# Shaping a minibinder against shikimate kinase

An arginine, set between two tyrosines that lie about a helical turn to either side, marks one face of shikimate kinase from Eubacteriales. This enzyme is the target for a 68-residue minibinder. All structures and outcomes described here are computed predictions, and none has been tested experimentally.

Target sequence: MKNIFLCGFMGCGKSTVGAELSSLLSMKFIDMDKYIEQKVGKTIPEIFEKYGEKRFREYEQAAAAELASKSGLVVATGGGAVLSDKNTAAFKSGGIIVFIDVPLEVIAKRLEGDTSRPLLQREDKFAALRELYEKRMPFYRKAADLIVSNNDNAPAVTVAQKIASSPKIKKLLG

Starting binder: MRGLSRREREELAERAIAEDFKIYKKNPKPSWEELLEEMKRDYKWFTGEEVSDEEIRRVLRRAMRKFR

Co-folded model of the target and the binder:
Amino acid sequence: MKNIFLCGFMGCGKSTVGAELSSLLSMKFIDMDKYIEQKVGKTIPEIFEKYGEKRFREYEQAAAAELASKSGLVVATGGGAVLSDKNTAAFKSGGIIVFIDVPLEVIAKRLEGDTSRPLLQREDKFAALRELYEKRMPFYRKAADLIVSNNDNAPAVTVAQKIASSPKIKKLLG
Amino acid sequence: MRGLSRREREELAERAIAEDFKIYKKNPKPSWEELLEEMKRDYKWFTGEEVSDEEIRRVLRRAMRKFR
Repeated sequence: MKNIFLCGFMGCGKSTVGAELSSLLSMKFIDMDKYIEQKVGKTIPEIFEKYGEKRFREYEQAAAAELASKSGLVVATGGGAVLSDKNTAAFKSGGIIVFIDVPLEVIAKRLEGDTSRPLLQREDKFAALRELYEKRMPFYRKAADLIVSNNDNAPAVTVAQKIASSPKIKKLLG
Repeated sequence: MRGLSRREREELAERAIAEDFKIYKKNPKPSWEELLEEMKRDYKWFTGEEVSDEEIRRVLRRAMRKFR
């Protein structure tokens, strides 16, 4: 099976890079969170409100197994998906995992949007974001078969080209 | 490394169905018929199998014994 699973922290560009990468490689793009929402018939916030996080993780686990059994997919995984060893094992059985490694400062600027109160200036929110980032980064690094850095906040197409040109991707698609 | 076994998928389905019913008992909206369709959708999601109304009722009974 020949799939590419993108992981990384929120704001790293999994969906935008994934869409560009799938176009470059003539593969199908799947946003895993959207996939779950479509199949369940509820948004993720609605799933959390009605059933709680545990149910969402169960849906996510089933989605990981199903998508990994297919071929020709570029999948943007949810930010928590590879924290599960079962999900990581399923993804590796269906292809390779690519970690899009973006510095926290770049992510913070991406998340600010159009606001007069930048996230970086709110110490309580930035401290919480940093704590989550630092907690999750070891899982992304451990899960990844390929790590692609975007320290300079390059456009999604540039990151996608970097992934597509990788020897590991060329070998996968061979 | 491996994905989900058939037994694991069945257990996830049964747990979800029991929980769907428990939520329904606390607030029986939507209707019983809508609950049956929700349970069949969850069963299909986890197992990949479509089931009849009669089959999903049997699954529900089994799930409620297992997951109260």

Each step makes one or more substitutions in the baseline, the best design so far, and compares the result with it. The starting binder is the first baseline, and the prediction cannot place it reliably on the target.

## Step 1: Phe46Lys

Phe46, in the binder's second helix, has no established contacts. Exchanging its ring for lysine's flexible, positively charged chain is predicted to be damaging. The variant also lacks a reliable position, so contacts cannot explain the difference. Phe46 stays.

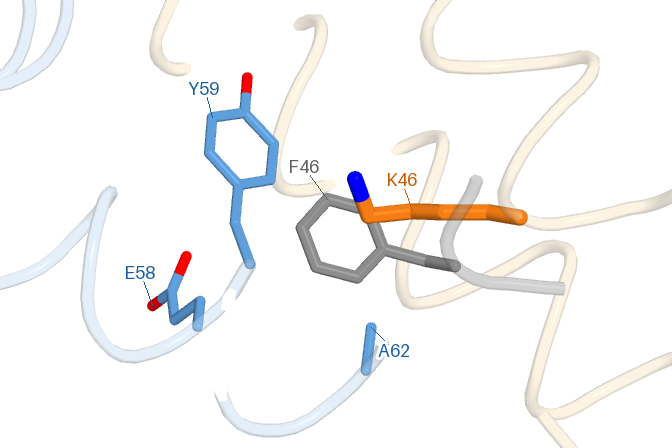
Phe46Lys near target Glu58, Tyr59 and Ala62, with the old side chain gray, the new one orange and target residues blue. These views use one predicted model apiece and draw its polar contacts as dashes; a bond that most other predictions lack is treated as absent in the text.

## Step 2: Phe46Tyr

This substitution keeps the same ring, still without known partners, and adds a hydroxyl. It comes out behind in the prediction and is dropped. The placement remains uncertain, leaving no structural explanation.

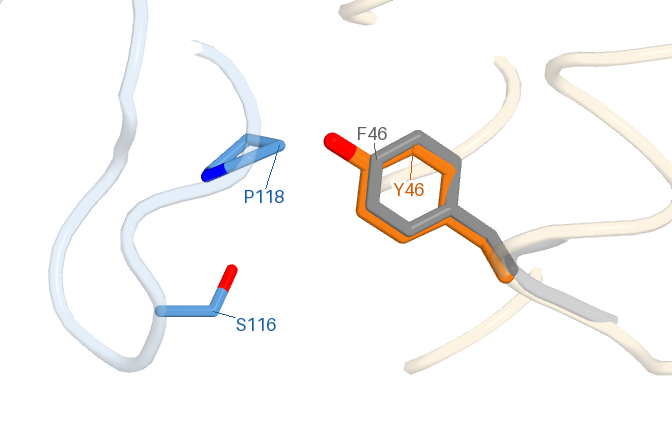
Phe46Tyr with target Ser116 and Pro118, the old binder superimposed on the new pose.

## Step 3: Leu4Tyr and Arg15Tyr

Tyrosines replace binder Leu4, in the N-terminal loop, and Arg15, in the first helix; neither has defined contacts yet. The pair is predicted to weaken binding and is set aside. No dependable complex emerges, and the two effects cannot be separated.

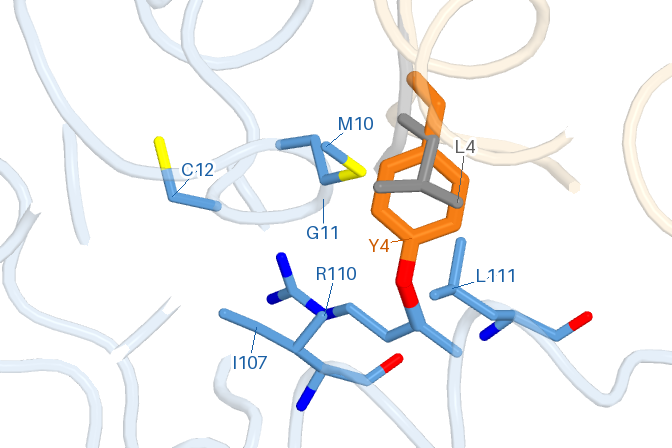
Leu4Tyr with target Met10, Gly11, Cys12, Ile107, Arg110 and Leu111, the old binder superimposed on the new pose.

## Step 4: Gly3Phe and Glu19Gln

The binder's loop residue Gly3 gains a ring, while Glu19 in the first helix loses its negative charge. Neither has an established partner beforehand. This design comes out far ahead in the prediction, and both substitutions enter the baseline.

The binder now has a defined position. Phe3 lies against target Ala90 and Ser93. Gln19 rests on target Tyr51 and hydrogen-bonds to its backbone and to Arg55. An amide can both donate and accept hydrogen bonds, which plausibly suits these partners, though neither substitution can be credited alone.

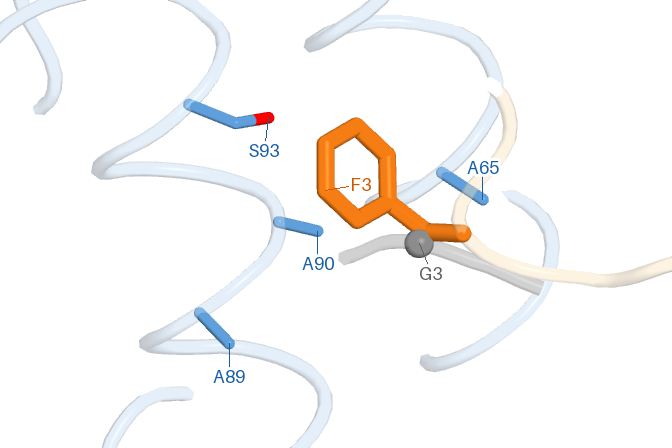
Gly3Phe with target Ala65, Ala89, Ala90 and Ser93.

## Step 5: Pro30Gln

Pro30 sits in the loop between the binder's first two helices and makes no consistent contact with the target. Glutamine here is predicted to be advantageous and is carried forward.

Gln30 only grazes target Lys50, but binder Glu38 now leans on Tyr51, and binder Trp45 on Val40. The benefit may be indirect, with a less constrained loop letting the second helix settle.

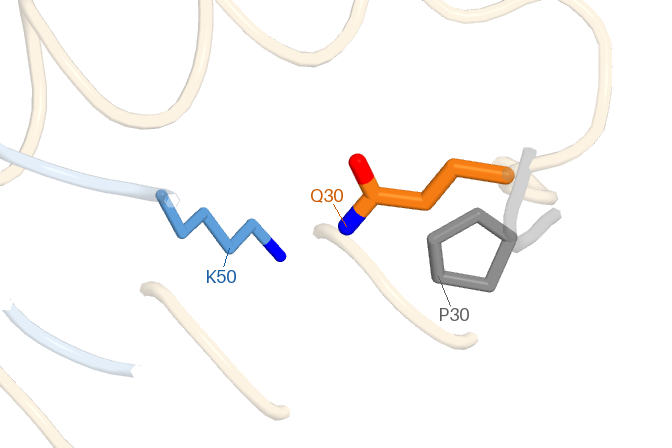
Pro30Gln with target Lys50.

## Step 6: Trp45Asn

Trp45, in the binder's second helix, nestles among target Ile36, Lys39, Val40, Tyr59 and Ala62 and hydrogen-bonds to the backbone of Tyr59. Asparagine is predicted to be severely damaging, so tryptophan stays.

The binder no longer finds a reliable position. A small polar amide probably cannot cover this largely hydrophobic patch as an aromatic ring does.

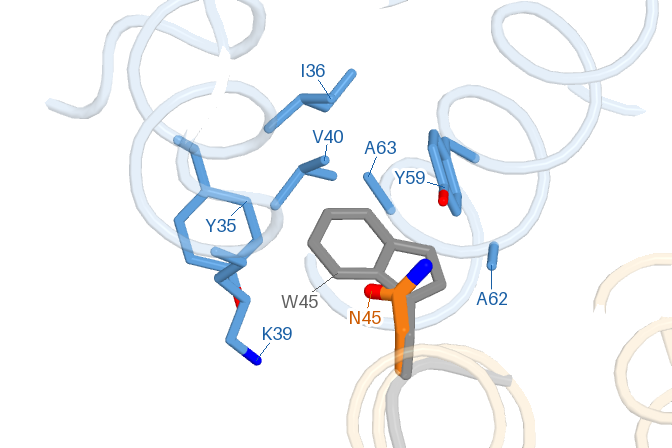
Trp45Asn with target Ile36, Lys39, Val40, Tyr59 and Ala62, the variant superimposed on the earlier pose.

## Step 7: Asp20Glu

Asp20, in the binder's first helix, forms a salt bridge with target Arg55. Lengthening it by one methylene puts the design behind in the prediction, and the baseline stands.

Glu20 keeps the bridge and adds packing against Tyr51 and Arg55. Binder Gln30, Glu38 and Trp45 gain contacts too, but Glu38 leaves Tyr51, Trp45 leaves Val40, and Arg41 loses its hydrogen bond to the Val40 backbone. The longer acid may displace the second helix, so extra contacts need not mean a better fit.

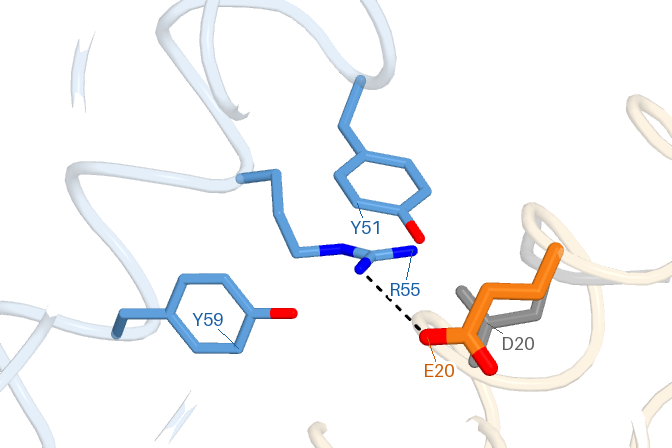
Asp20Glu with target Tyr51, Arg55 and Tyr59.

## Step 8: Phe3Ile and Ala16Leu

Binder Phe3 touches target Ala90 and Ser93, while Ala16, in the first helix, sits against Arg55 and makes a backbone hydrogen bond with it. Together the substitutions are predicted to weaken binding sharply, and neither is kept.

The complex becomes uncertain. Leucine may be too bulky where alanine approaches Arg55 so closely, but the paired change leaves this unproven.

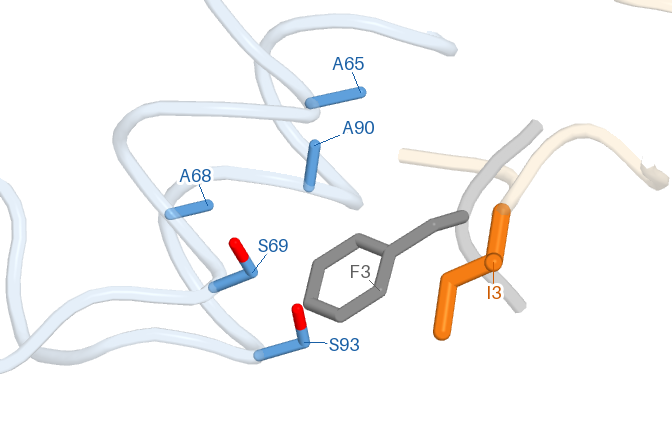
Phe3Ile with target Ala65, Ala68, Ser69, Ala90 and Ser93, the variant superimposed on the earlier pose.

## Step 9: Gln19Leu

Binder Gln19 lies on target Tyr51 and hydrogen-bonds to its backbone and to Arg55. Leucine, similar in size but nonpolar, comes out far behind in the prediction and is discarded.

Leu19 touches both target residues but can make neither hydrogen bond. Elsewhere, binder Leu4 loses Ala65, Glu38 loses its packing on Tyr51, and Trp45 trades its hydrogen bond to Tyr59 for one to Glu66. The amide's polar contacts likely help hold the binder in register.

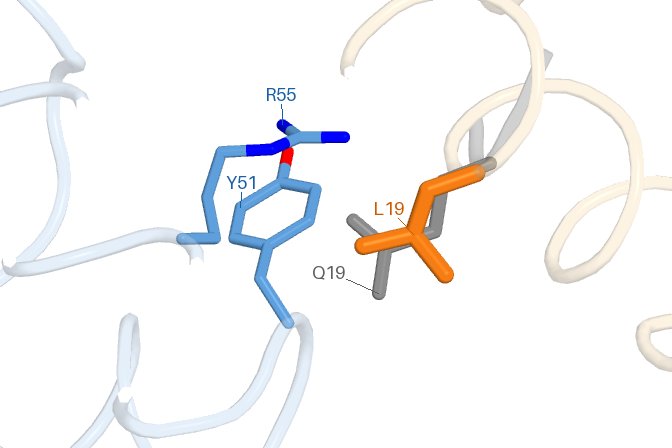
Gln19Leu with target Tyr51 and Arg55.

## Step 10: Phe3Ser and Leu12Val

Both binder residues shrink: Phe3, which meets target Ala90 and Ser93, and Leu12, which rests on Glu58 from the first helix. The pair is predicted to be tolerated but brings no gain, so the baseline is unchanged.

Val12 still reaches Glu58, while Ser3 has no lasting partner. Binder Leu4 moves from Gln61 and Ala65 to Lys86, Arg15 loses its salt bridge to Glu58, and Trp45 gains a hydrogen bond to Glu66. This edge of the interface seems adaptable, and the ring at position 3 dispensable.

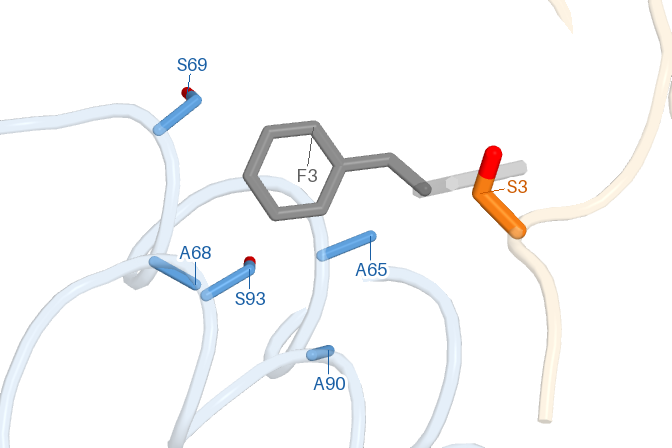
Phe3Ser with target Ala65, Ala68, Ser69, Ala90 and Ser93.

## Step 11: Arg41Met

From the binder's second helix, Arg41 lies against target Val40 and hydrogen-bonds to its backbone, to Tyr51 and to Tyr59, despite the nearby positive charge of Arg55. The prediction places methionine behind, and arginine remains.

Met41 keeps only the packing against Val40, while binder Phe3 loses Ala90 and Ser93, and Trp45 loses Val40. Arginine's hydrogen bonds apparently outweigh any repulsion.

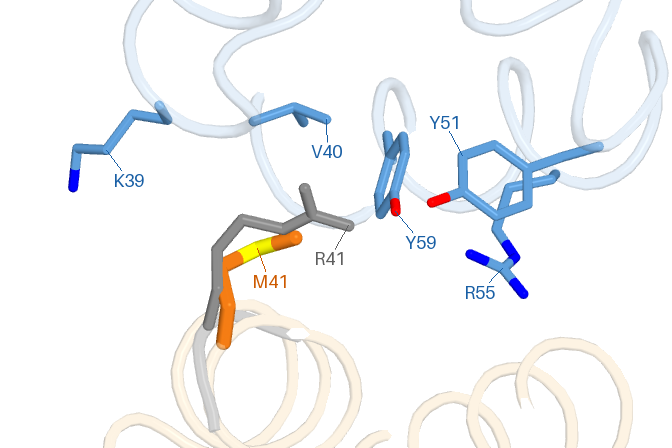
Arg41Met with target Val40, Tyr51, Arg55 and Tyr59.

## Step 12: Trp45Phe

Binder Trp45 covers target Ile36, Lys39, Val40, Tyr59 and Ala62, with a hydrogen bond to the Tyr59 backbone. The smaller ring of phenylalanine is predicted to strengthen binding greatly and joins the baseline.

Phe45 touches the same five residues without the hydrogen bond. The contacts alone do not explain the gain, but a compact ring may seat more comfortably. Taken with the asparagine result, this suggests that the patch needs a well-fitting hydrophobic surface more than a hydrogen bond.

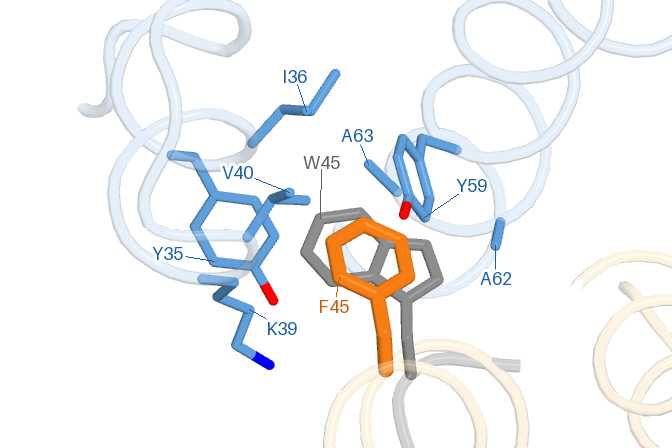
Trp45Phe with target Ile36, Lys39, Val40, Tyr59 and Ala62.

## Step 13: Arg15Trp

Binder Arg15 forms a salt bridge with target Glu58, close to the positively charged Lys54. Tryptophan proves highly damaging in the prediction and is not adopted.

The binder takes a different pose, with Trp15 against target Leu120, Lys125, Ala128 and Leu129. Since the bridge disappears at no overall cost in step 10, its loss may not be the whole cause. The large ring may fit poorly here or favor a competing hydrophobic surface.

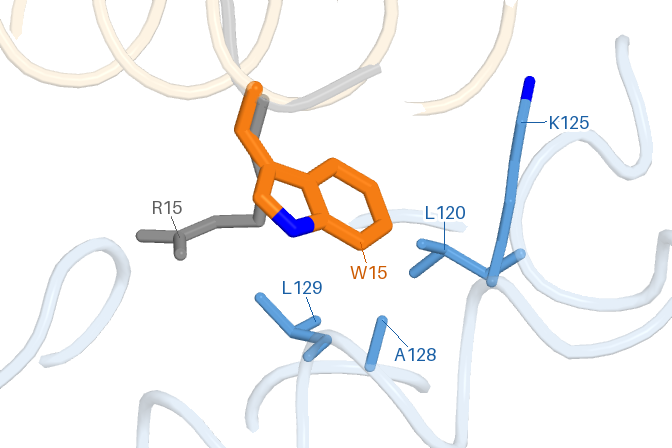
Arg15Trp with target Leu120, Lys125, Ala128 and Leu129, the old binder superimposed on the new pose.

## Step 14: Phe3Pro

In the current baseline, binder Phe3 spreads across target Ala65, Ala68, Ser69, Ala90 and Ser93. Proline comes out level in the prediction, so phenylalanine is retained.

Pro3 reaches only Ala65 and Ala90, suggesting that broad coverage of these small side chains adds little.

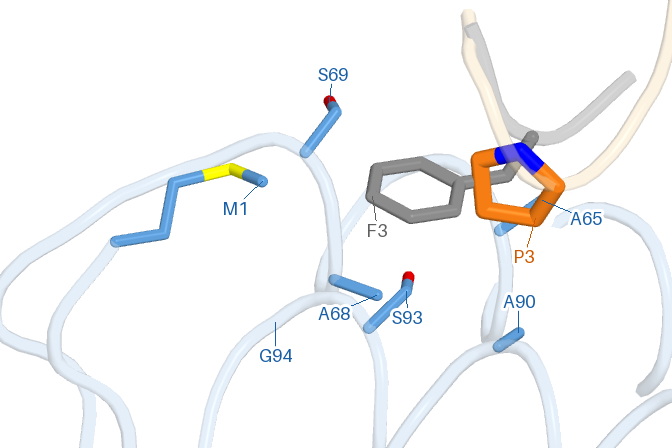
Phe3Pro with target Ala65, Ala68, Ser69, Ala90 and Ser93.

## Step 15: Phe3Tyr

Here a hydroxyl is added to the binder ring that covers those same alanines and serines. The predicted effect is neutral, and the baseline holds.

Tyr3 lies against target Ala89 and Ala90. The surface is probably open enough to accommodate different side chains in different ways.

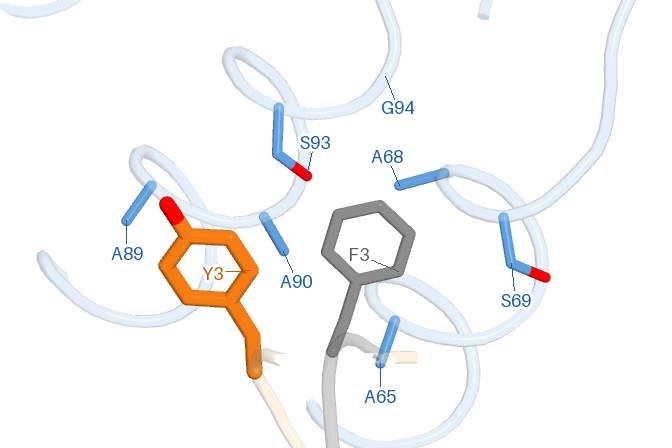
Phe3Tyr with target Ala65, Ala89, Ala90 and Ser93.

## Step 16: Arg9Leu and Glu38Asp

Arg9, in the binder's first helix, has no persistent target contact. Glu38, in the second, forms a salt bridge with target Lys50 and both touches and hydrogen-bonds to Tyr51. The substitutions are predicted to be tolerated, without benefit, and are not carried forward.

Leu9 also stays clear of the target, and Asp38 keeps only the bridge. Binder Phe3 loses Ser93, Phe45 loses Ala62, and Arg41 loses its hydrogen bond to Tyr59 while nearing Lys42. The surviving charge pair may be enough at position 38.

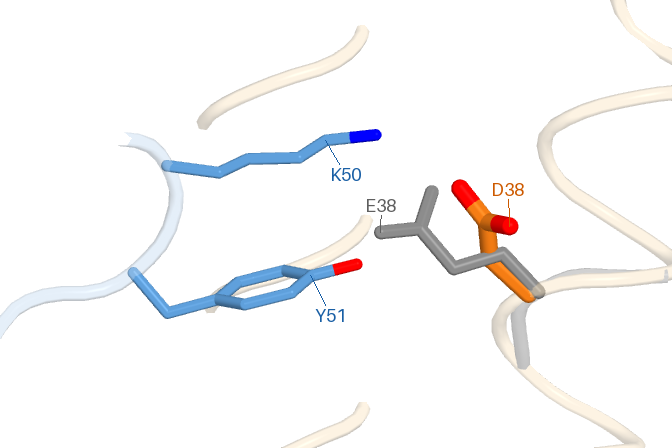
Glu38Asp with target Lys50 and Tyr51.

## Step 17: Asp20Leu

Leucine replaces the binder aspartate that pairs with target Arg55. Binding is predicted to weaken, so Asp20 stays.

Leu20 touches Tyr51 but cannot form a salt bridge. The backbone hydrogen bond to Arg55 shifts from binder Ala16 to Arg15, Ile23 leaves Lys50, and Glu38 gains a bridge to Lys42. Because glutamate also falls behind, this position probably needs both a negative charge and a short reach.

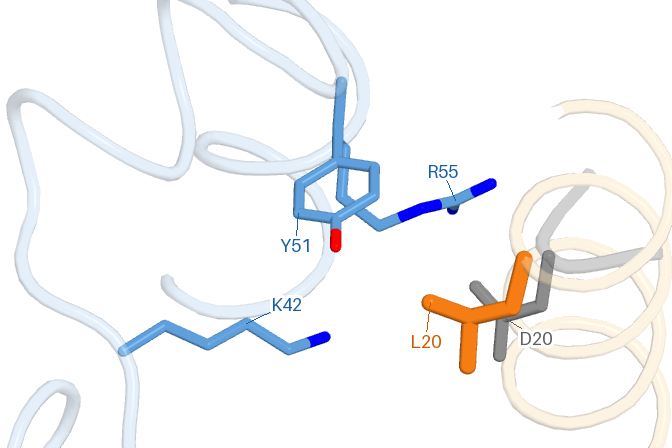
Asp20Leu with target Lys42, Tyr51 and Arg55.

## What the predictions favor

The best design is the baseline from step 12, carrying Gly3Phe, Glu19Gln, Pro30Gln and Trp45Phe. It comes out far ahead of the starting binder, with a confidently predicted interface.

Final binder: MRFLSRREREELAERAIAQDFKIYKKNPKQSWEELLEEMKRDYKFFTGEEVSDEEIRRVLRRAMRKFR

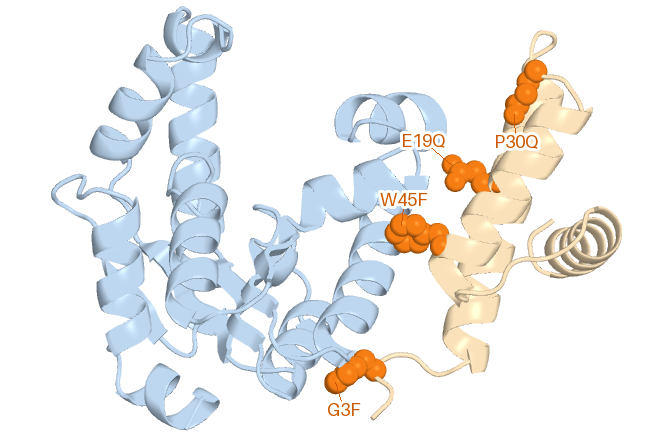
The final complex, with the target pale blue, the binder pale orange and side chains that differ from the start as orange spheres.

Around target Tyr51, Arg55 and Tyr59, the predictions favor a closely fitted polar network. The binder supplies an amide at position 19, a short acid at 20 and an arginine at 41; nonpolar replacements fall behind at all three. Binder Asp42 adds a second salt bridge to Arg55 and a hydrogen bond to Tyr59, though it is never varied. A small residue at 16 is the cautious choice.

The neighboring patch of target Ile36, Lys39, Val40, Tyr59 and Ala62 favors a compact aromatic ring at binder position 45, with phenylalanine well ahead of tryptophan and asparagine far behind both. Binder Phe46 rests on Glu58, Tyr59 and Ala62, although its alternatives are compared only before a reliable pose exists.

At the edges, the predictions favor glutamine over proline at binder position 30, accept either acid at 38 opposite target Lys50, and allow several side chains at 3. They argue against tryptophan at 15, a small polar residue at 45, and any trade of the hydrogen bonds and salt bridges around Arg55 for hydrophobic contact.